Scientist: Bacterial ribosomal protein bL25 presents a stretch of β-sheet where hydrophobic and aromatic side chains lie beside charged ones. How can a minibinder cover the first kind while accommodating the second?

The target sequence is: MIETTLQASTDRAQGSRNSRRLRTAGSIPAVVYGEGVNPLPVSVDAKSFRTAVSGEQGLNTLIDLDADGQKFIVMAREIQRHPVRGTVAHIDFQIVDPNKPVVAVIPLHMVGDAVEVRHADWEIDQQLFNLEVLARPDKIPTHVEVDISHLTPGDAIRVGDVVLPEGVTPAGDHAISVVNTHAGRAAKTADAKS

The starting binder is: DEDRRLFRRLRRFFEDNYGYRLERYRRLGENEFMTRFYREDRFRISLFYRNGTFRVLIWDSRDGDLVENAEVPLRDIFDFLDDFLRRR

This is the structural model for those sequences.
């Protein structure tokens, strides 16, 4: 069994300059919340966090979070980055029940070659790069492939058209476009002459 | 529904009066949501609402220090936030 474990410290002081001076460099503020638990502010080591989410599951990795003896099963639901430096500024750790579906964000990868679209001088445009899904944590895929090989000019693929693994369903609107086709410059000129 | 109206009121409060940007809104269950507002070089303010009460967590945006951790009833939340933000 592969475990991903992360140590966290509970925050204790408010506004103290002496407390800031003593704080370990490279700590990221975070909050642990969910499943009816009172939100708990913590901090985690940046390097340790990066390691914990470095696997194929990324931010969908289940983490055993140990906050000064309090243990939680969490997902890093979201991170916020400093707008200029790009470093992680804040982490949301949402508590999850590993036996219940959760909302997760999965990358969508286009695969295949839309030969008919290309030959007609039309273009493929990916509109959605990540999909929110509902799945049990052990059913969350690392990504989903969206096969574009069958597309013809004027076709589109919507969320409802995406083939998802068993146990995985879209969490939101099925009508949202994932892949569109549209006429390219040359194709528009040819159609206008028709 | 009442939660969505409360969230919209919070959003206008932060955006219109203090120039904060909405960072997150997420419904967590019946009568329960979280939202977070952010302003560079000021604060990151997380509000966790459940059944008439807020947990308010505020971090200094510059160093990440926790500067507020308070439990605030719904009827006091706007005065609490105004008092905090007005001084800063």
């Amino acid at each position: 069994m592969i475990e991903t474990t992360l140590q966290a410290s509970t925050d204790r002081a408010q506004g103290s300059r002496n407390s800031r001076r003593l704080r370990t460099a490279g700590s990221i503020p975070a909050v642990v919340y969910g499943e009816g638990v009172n939100p708990l502010p913590v901090s985690v080591d940046a390097k340790s966090f990066r390691t914990a989410v470095s696997g194929e599951q990324g931010l969908n990795t289940l983490i055993d979070l140990d906050a000064d003896g309090q243990k939680f099963i969490v997902m890093a639901r979201e991170i916020q980055r400093h707008p200029v430096r790009g470093t992680v500024a804040h982490i949301d750790f949402q508590i999850v029940d590993p036996n219940k579906p959760v909302v997760a964000v999965i990358p969508l990868h286009m695969v295949g070659d839309a030969v008919e679209v290309r030959h007609a001088d039309w273009e493929i445009d990916q509109q959605l790069f990540n999909l929110e899904v509902l799945a049990r944590p052990d059913k969350i895929p690392t990504h989903v492939e969206v096969d574009i090989s069958h597309l013809t000019p004027g076709d589109a693929i919507r969320v409802g058209d995406v083939v998802l693994p068993e146990g995985v369903t879209p969490a939101g609107d099925h009508a949202i476009s994932v892949v569109n086709t549209h006429a390219g410059r040359a194709a528009k000129t040819a159609d206008a002459k028709s | 529904d009442e939660d969505r109206r409360l969230f919209r009121r919070l959003r206008r409060f932060f955006e219109d009066n203090y120039g904060y940007r909405l960072e997150r809104y997420r419904r967590l269950g019946e009568n329960e949501f979280m939202t977070r507002f952010y302003r560079e070089d000021r604060f990151r303010i997380s509000l966790f609402y459940r059944n008439g009460t807020f947990r308010v967590l505020i971090w200094d945006s510059r160093d990440g220090d926790l500067v507020e951790n308070a439990e605030v009833p719904l009827r006091d939340i706007f005065d609490f936030l105004d008092d905090f933000l007005r001084r800063r």

Colleague: We can compare each variant with its parent, the best design so far. The structures and binding effects are all computed, and only experiments could confirm them.

Scientist: Is binding preserved in the binder's F48A+N69Y variant?

Colleague: No, it's predicted to be greatly reduced. In the parent, F48 on strand 3 rests against the target's V31, Y33 and P39, while N69 on strand 5 only grazes its P41. The variant has no reliable pose. Losing the ring is a plausible cause, though the tyrosine could contribute.

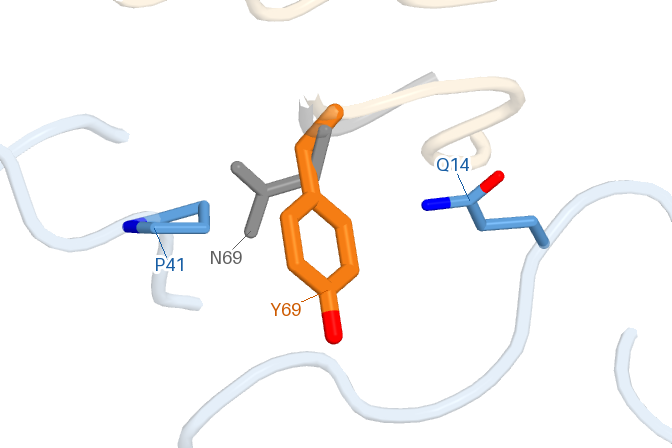
N69Y laid onto the parent's pose near target Q14 and P41, with the old side chain gray, the new one orange and target residues blue. Dashes in these pictures mark polar contacts in a single prediction; only those that persist from model to model count as bonds in the text.

Scientist: With R24N+F48I, does the binder become less sticky?

Colleague: Yes, much less sticky in the prediction. On strand 1, N24 trades a salt bridge with the target's E78 for a hydrogen bond to its D92. I48 reaches only the target's P39, leaving V31 and Y33, so hydrophobicity may not suffice without the ring's breadth.

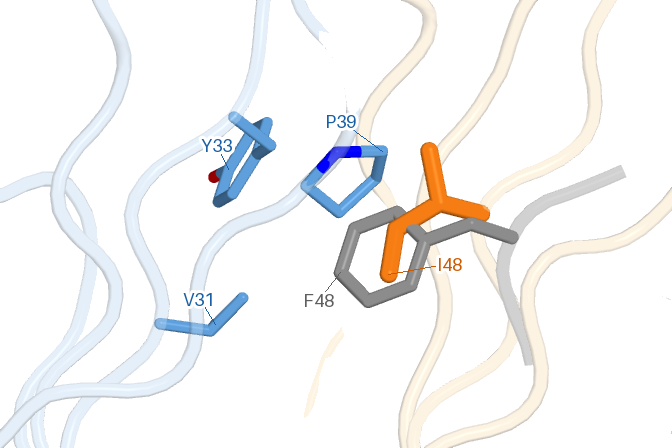
F48I with target V31, Y33 and P39.

Scientist: Does R44L+E68Q bind less well than the parent?

Colleague: Yes, less well, as modelled. Position 44 on strand 3 lies against the target's H90 either way, and position 68 on strand 5 has no steady partner. The contacts don't explain the decline.

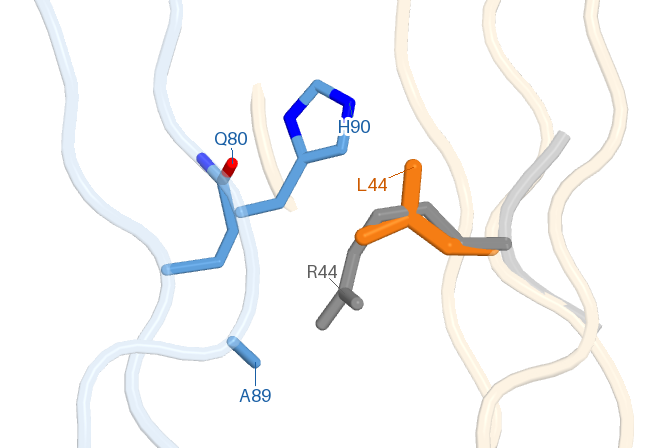
R44L with target Q80, A89 and H90.

Scientist: Does M34I+E40N leave the target bound more firmly?

Colleague: No, about as firmly by prediction. I34 on strand 2 meets the target's Y33 more fully than methionine does, and loop position 40 stays unengaged. The pose shifts, with the binder's R36 switching its salt bridge from the target's D92 to E78, so gains and losses may cancel.

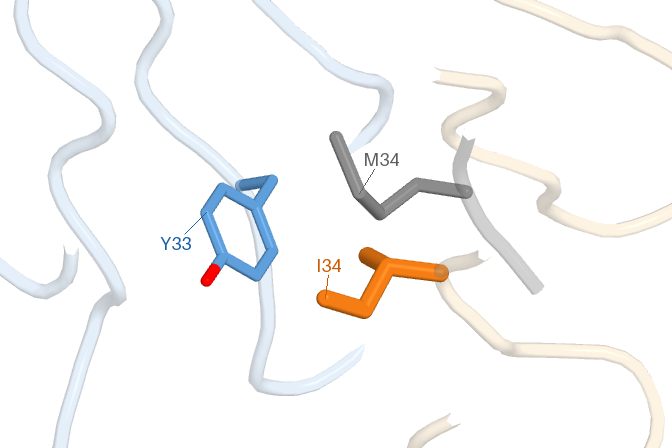
M34I with target Y33.

Scientist: Is binding preserved with R24V+D60S?

Colleague: Preserved and improved, the prediction says, so this becomes the parent. V24 gives up the salt bridge to the target's E78 and just brushes its Q80 and D92. Position 60 on strand 4 has no steady contact before or after. Valine generally suits a strand, which might help, but the contacts don't account for the gain.

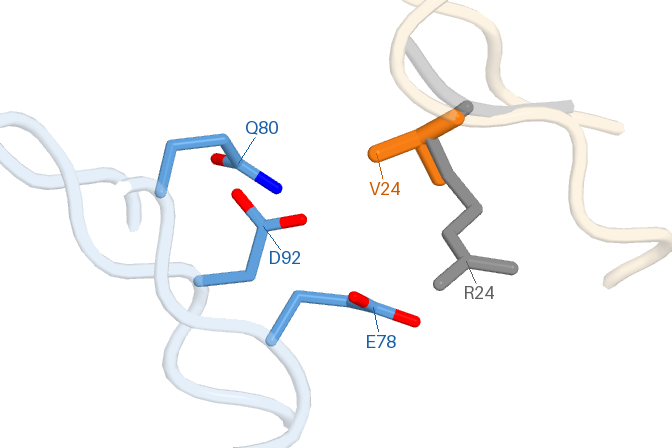
R24V with target E78, Q80 and D92.

Scientist: Does R36F+F48E make the binder less sticky?

Colleague: Yes, it's predicted to be far less sticky, with no dependable pose. The parent's R36, on strand 2, hydrogen-bonds to the target's Q80 and H90 and pairs with its D92, which phenylalanine cannot do. Glutamate at 48 would put a charge against a largely nonpolar patch. Either could be costly.

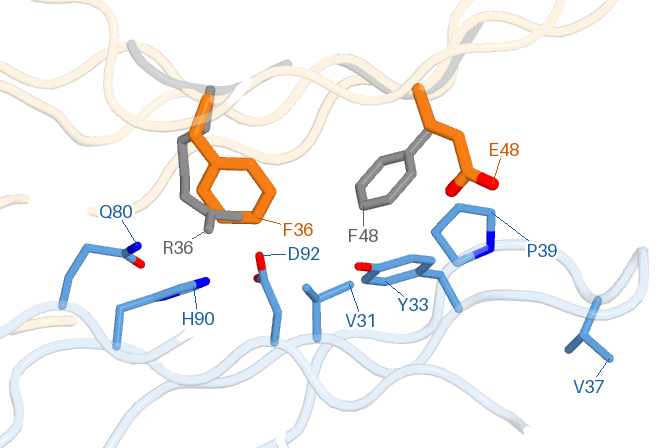
R36F+F48E laid onto the parent's pose near target V31, Y33, P39, Q80, H90 and D92.

Scientist: Does R26E+M34R bind less well?

Colleague: No, about as well in the model. R26 on strand 1 pairs with the target's E78 but sits near its positive R77. E26 instead pairs with R77 and hydrogen-bonds to the target's Y33. R34 engages that tyrosine too and forms a salt bridge with the target's D92, but the binder's L28 loses Y33, perhaps offsetting the gains.

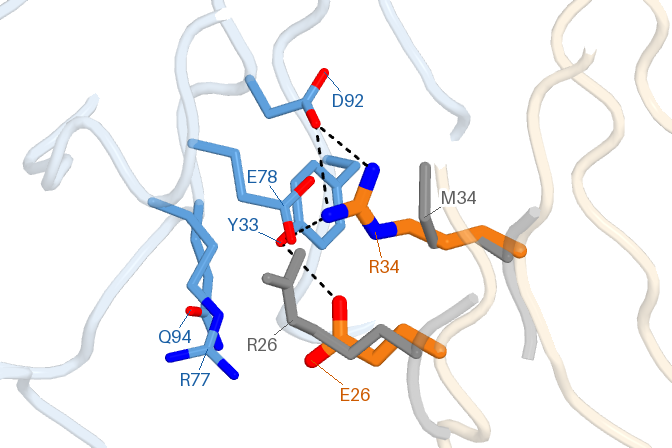
R26E+M34R with target Y33, R77, E78 and D92.

Scientist: I'm curious whether M34R+R55S holds the target more firmly.

Colleague: No, the computed hold is similar. R34 replaces a glancing contact with salt bridges to the target's E78 and D92 and a hydrogen bond to its Y33, again displacing the binder's L28 from that ring. On strand 4, serine at 55 touches the target's P39 as arginine does.

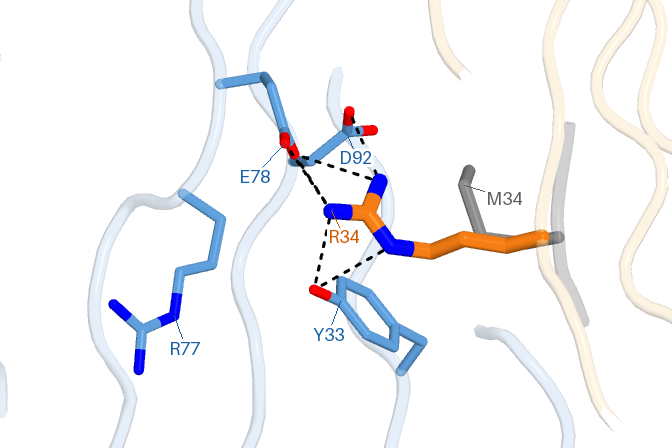
M34R with target Y33, R77, E78 and D92.

Scientist: Is binding preserved with E23V+R55S?

Colleague: It's predicted to improve, and both substitutions join the parent. On strand 1, E23 leans on the target's Q80, whereas V23 only skims Q80 and E78. S55 keeps its contact with the target's P39. The binder's R44 takes over from R36 in hydrogen-bonding to Q80, and its R50 gains a bond to the target's N38. Removing an acid near E78 may help, though neither substitution appears alone.

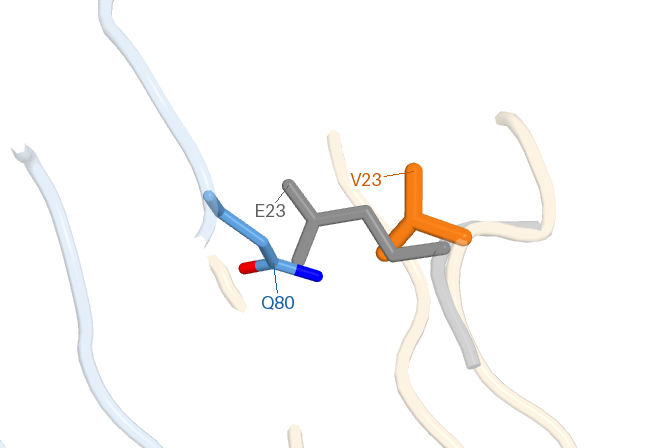
E23V with target Q80.

Scientist: With R26E+F80Y, does the binder become less sticky?

Colleague: No, it's expected to be about equally sticky. E26 removes the like-charge encounter with the target's R77 and hydrogen-bonds to its Y33, but forfeits the salt bridge with its E78, apparently an even trade. The binder's position 80, in helix 2, makes no lasting contact either way.

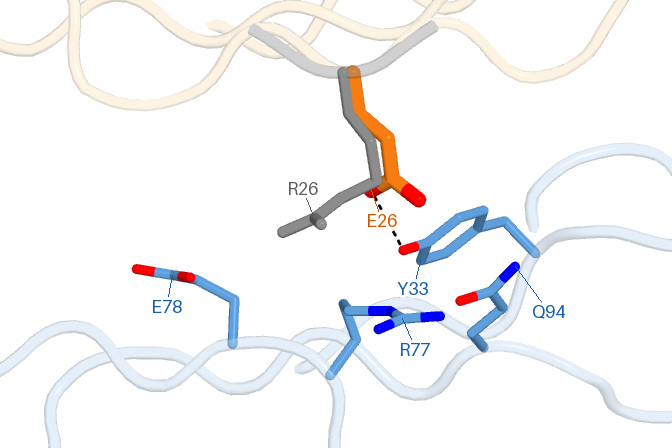
R26E with target Y33, R77, E78 and Q94.

Scientist: Does L57M+W59Y bind less well?

Colleague: Yes, predicted binding is weaker. Both sit on strand 4. M57 keeps leucine's contacts with the target's V31 and P41 and adds P39 and L40. Y59 retains the target's P29 and H90 but misses V31, which tryptophan reaches. The binder's D65 also loses its salt bridge to the target's R23. The smaller ring may cover this surface less well, or flexible methionine may carry a cost.

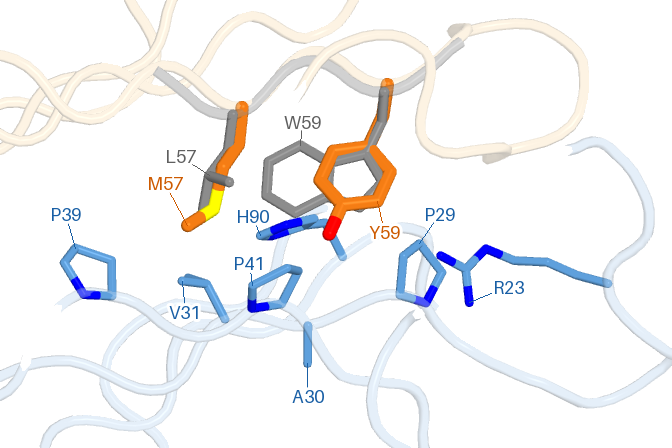
L57M+W59Y with target P29, V31, P39, P41 and H90.

Scientist: Does E40D+E68V leave the target bound more firmly?

Colleague: No, about as firmly, as computed. Shortening loop residue 40 loosens its contact with the target's P83, while position 68 only grazes the target's A13 with either side chain. Both look peripheral.

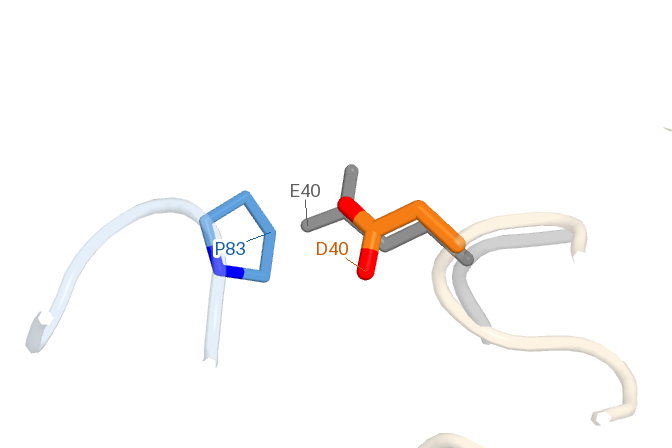
E40D with target P83.

Scientist: Is binding preserved with V24N+N69K?

Colleague: Yes, essentially preserved in the prediction. N24 hydrogen-bonds to the target's E78, which valine rests against, and K69 settles more fully on the target's P41. Since asparagine is tolerated here, F48I looks the likelier cause of the drop with R24N+F48I.

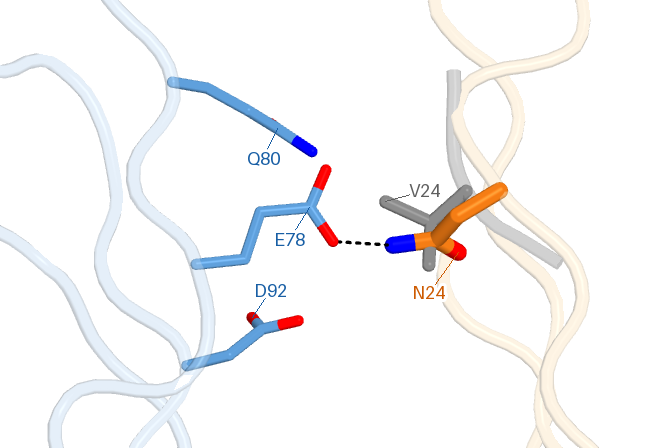
V24N with target E78, Q80 and D92.

Scientist: Does D63W+V67A make the binder less sticky?

Colleague: Yes, less sticky, as modelled. Loop residue D63 has a backbone hydrogen bond with the target's R23, whereas W63 lies against its R21 instead. On strand 5, A67 loses valine's light touch on the target's A13 and Q14. The binder's W59 and L66 also lose the target's V31 and R12, respectively, suggesting the disturbance spreads.

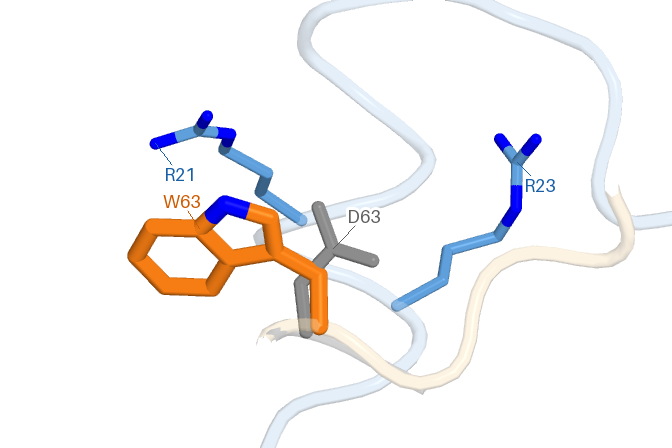
D63W with target R21 and R23.

Scientist: Does F48V+R50L bind less well?

Colleague: Yes, far less well by prediction. V48, like isoleucine, keeps only the target's P39. Further along strand 3, R50 hydrogen-bonds to the target's G36 backbone and N38, while leucine, lacking side-chain donors, makes no steady contact. Both losses probably matter, but their shares are unknown.

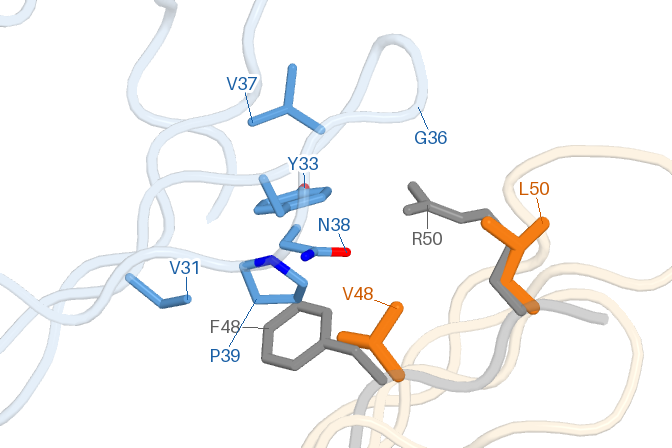
F48V+R50L with target V31, Y33, G36, N38 and P39.

Scientist: And does L28H+G64W hold the target more firmly?

Colleague: No, the predicted hold is much weaker. H28 on strand 1 keeps leucine's contact with the target's Y33 and adds a hydrogen bond to its Q94. Loop residue G64 barely meets the target's R23 and P29, but W64 lands on its Q80 and H90. The binder's R44 loses both of those partners, and R50 loses the target's N38. The bulky ring may be crowding out R44.

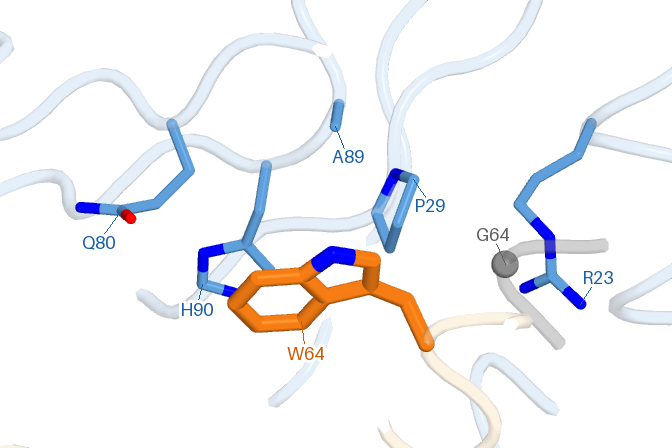
G64W with target R23, P29, Q80 and H90.

Scientist: Which design comes out best overall?

Colleague: The one carrying E23V+R24V+R55S+D60S, which has a confidently modelled interface and is predicted to bind better than the start.

Its sequence is: DEDRRLFRRLRRFFEDNYGYRLVVYRRLGENEFMTRFYREDRFRISLFYRNGTFSVLIWSSRDGDLVENAEVPLRDIFDFLDDFLRRR

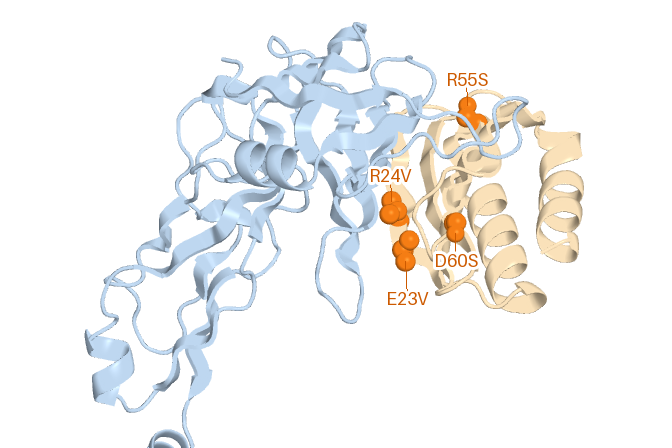
The final complex, with the target pale blue, the binder pale orange and side chains that differ from the start as orange spheres.

Scientist: So what does this target want from a binder?

Colleague: The predictions favor a hydrophobic center, with the binder's F48, L57 and W59 covering the target's P29, V31, Y33, P39 and P41, and its L28 beside Y33. Phenylalanine at 48 has the strongest case, since every variant replacing it fares far worse, though always with a second substitution.

Around that center, they favor arginines at binder positions 36, 44 and 50, facing the target's D92, Q80 and G36 to N38 loop, respectively. The binder's D63 and D65 meet the target's R23, and its L66 forms a backbone hydrogen bond with the target's Q14. Small uncharged residues suit binder positions 23, 24, 55 and 60, while 26 accepts either charge and added salt bridges from 34 bring no clear gain.

The changes to avoid, judging from these paired substitutions, are shrinking the central aromatics, making those three arginines hydrophobic and putting bulky rings at 63 or 64.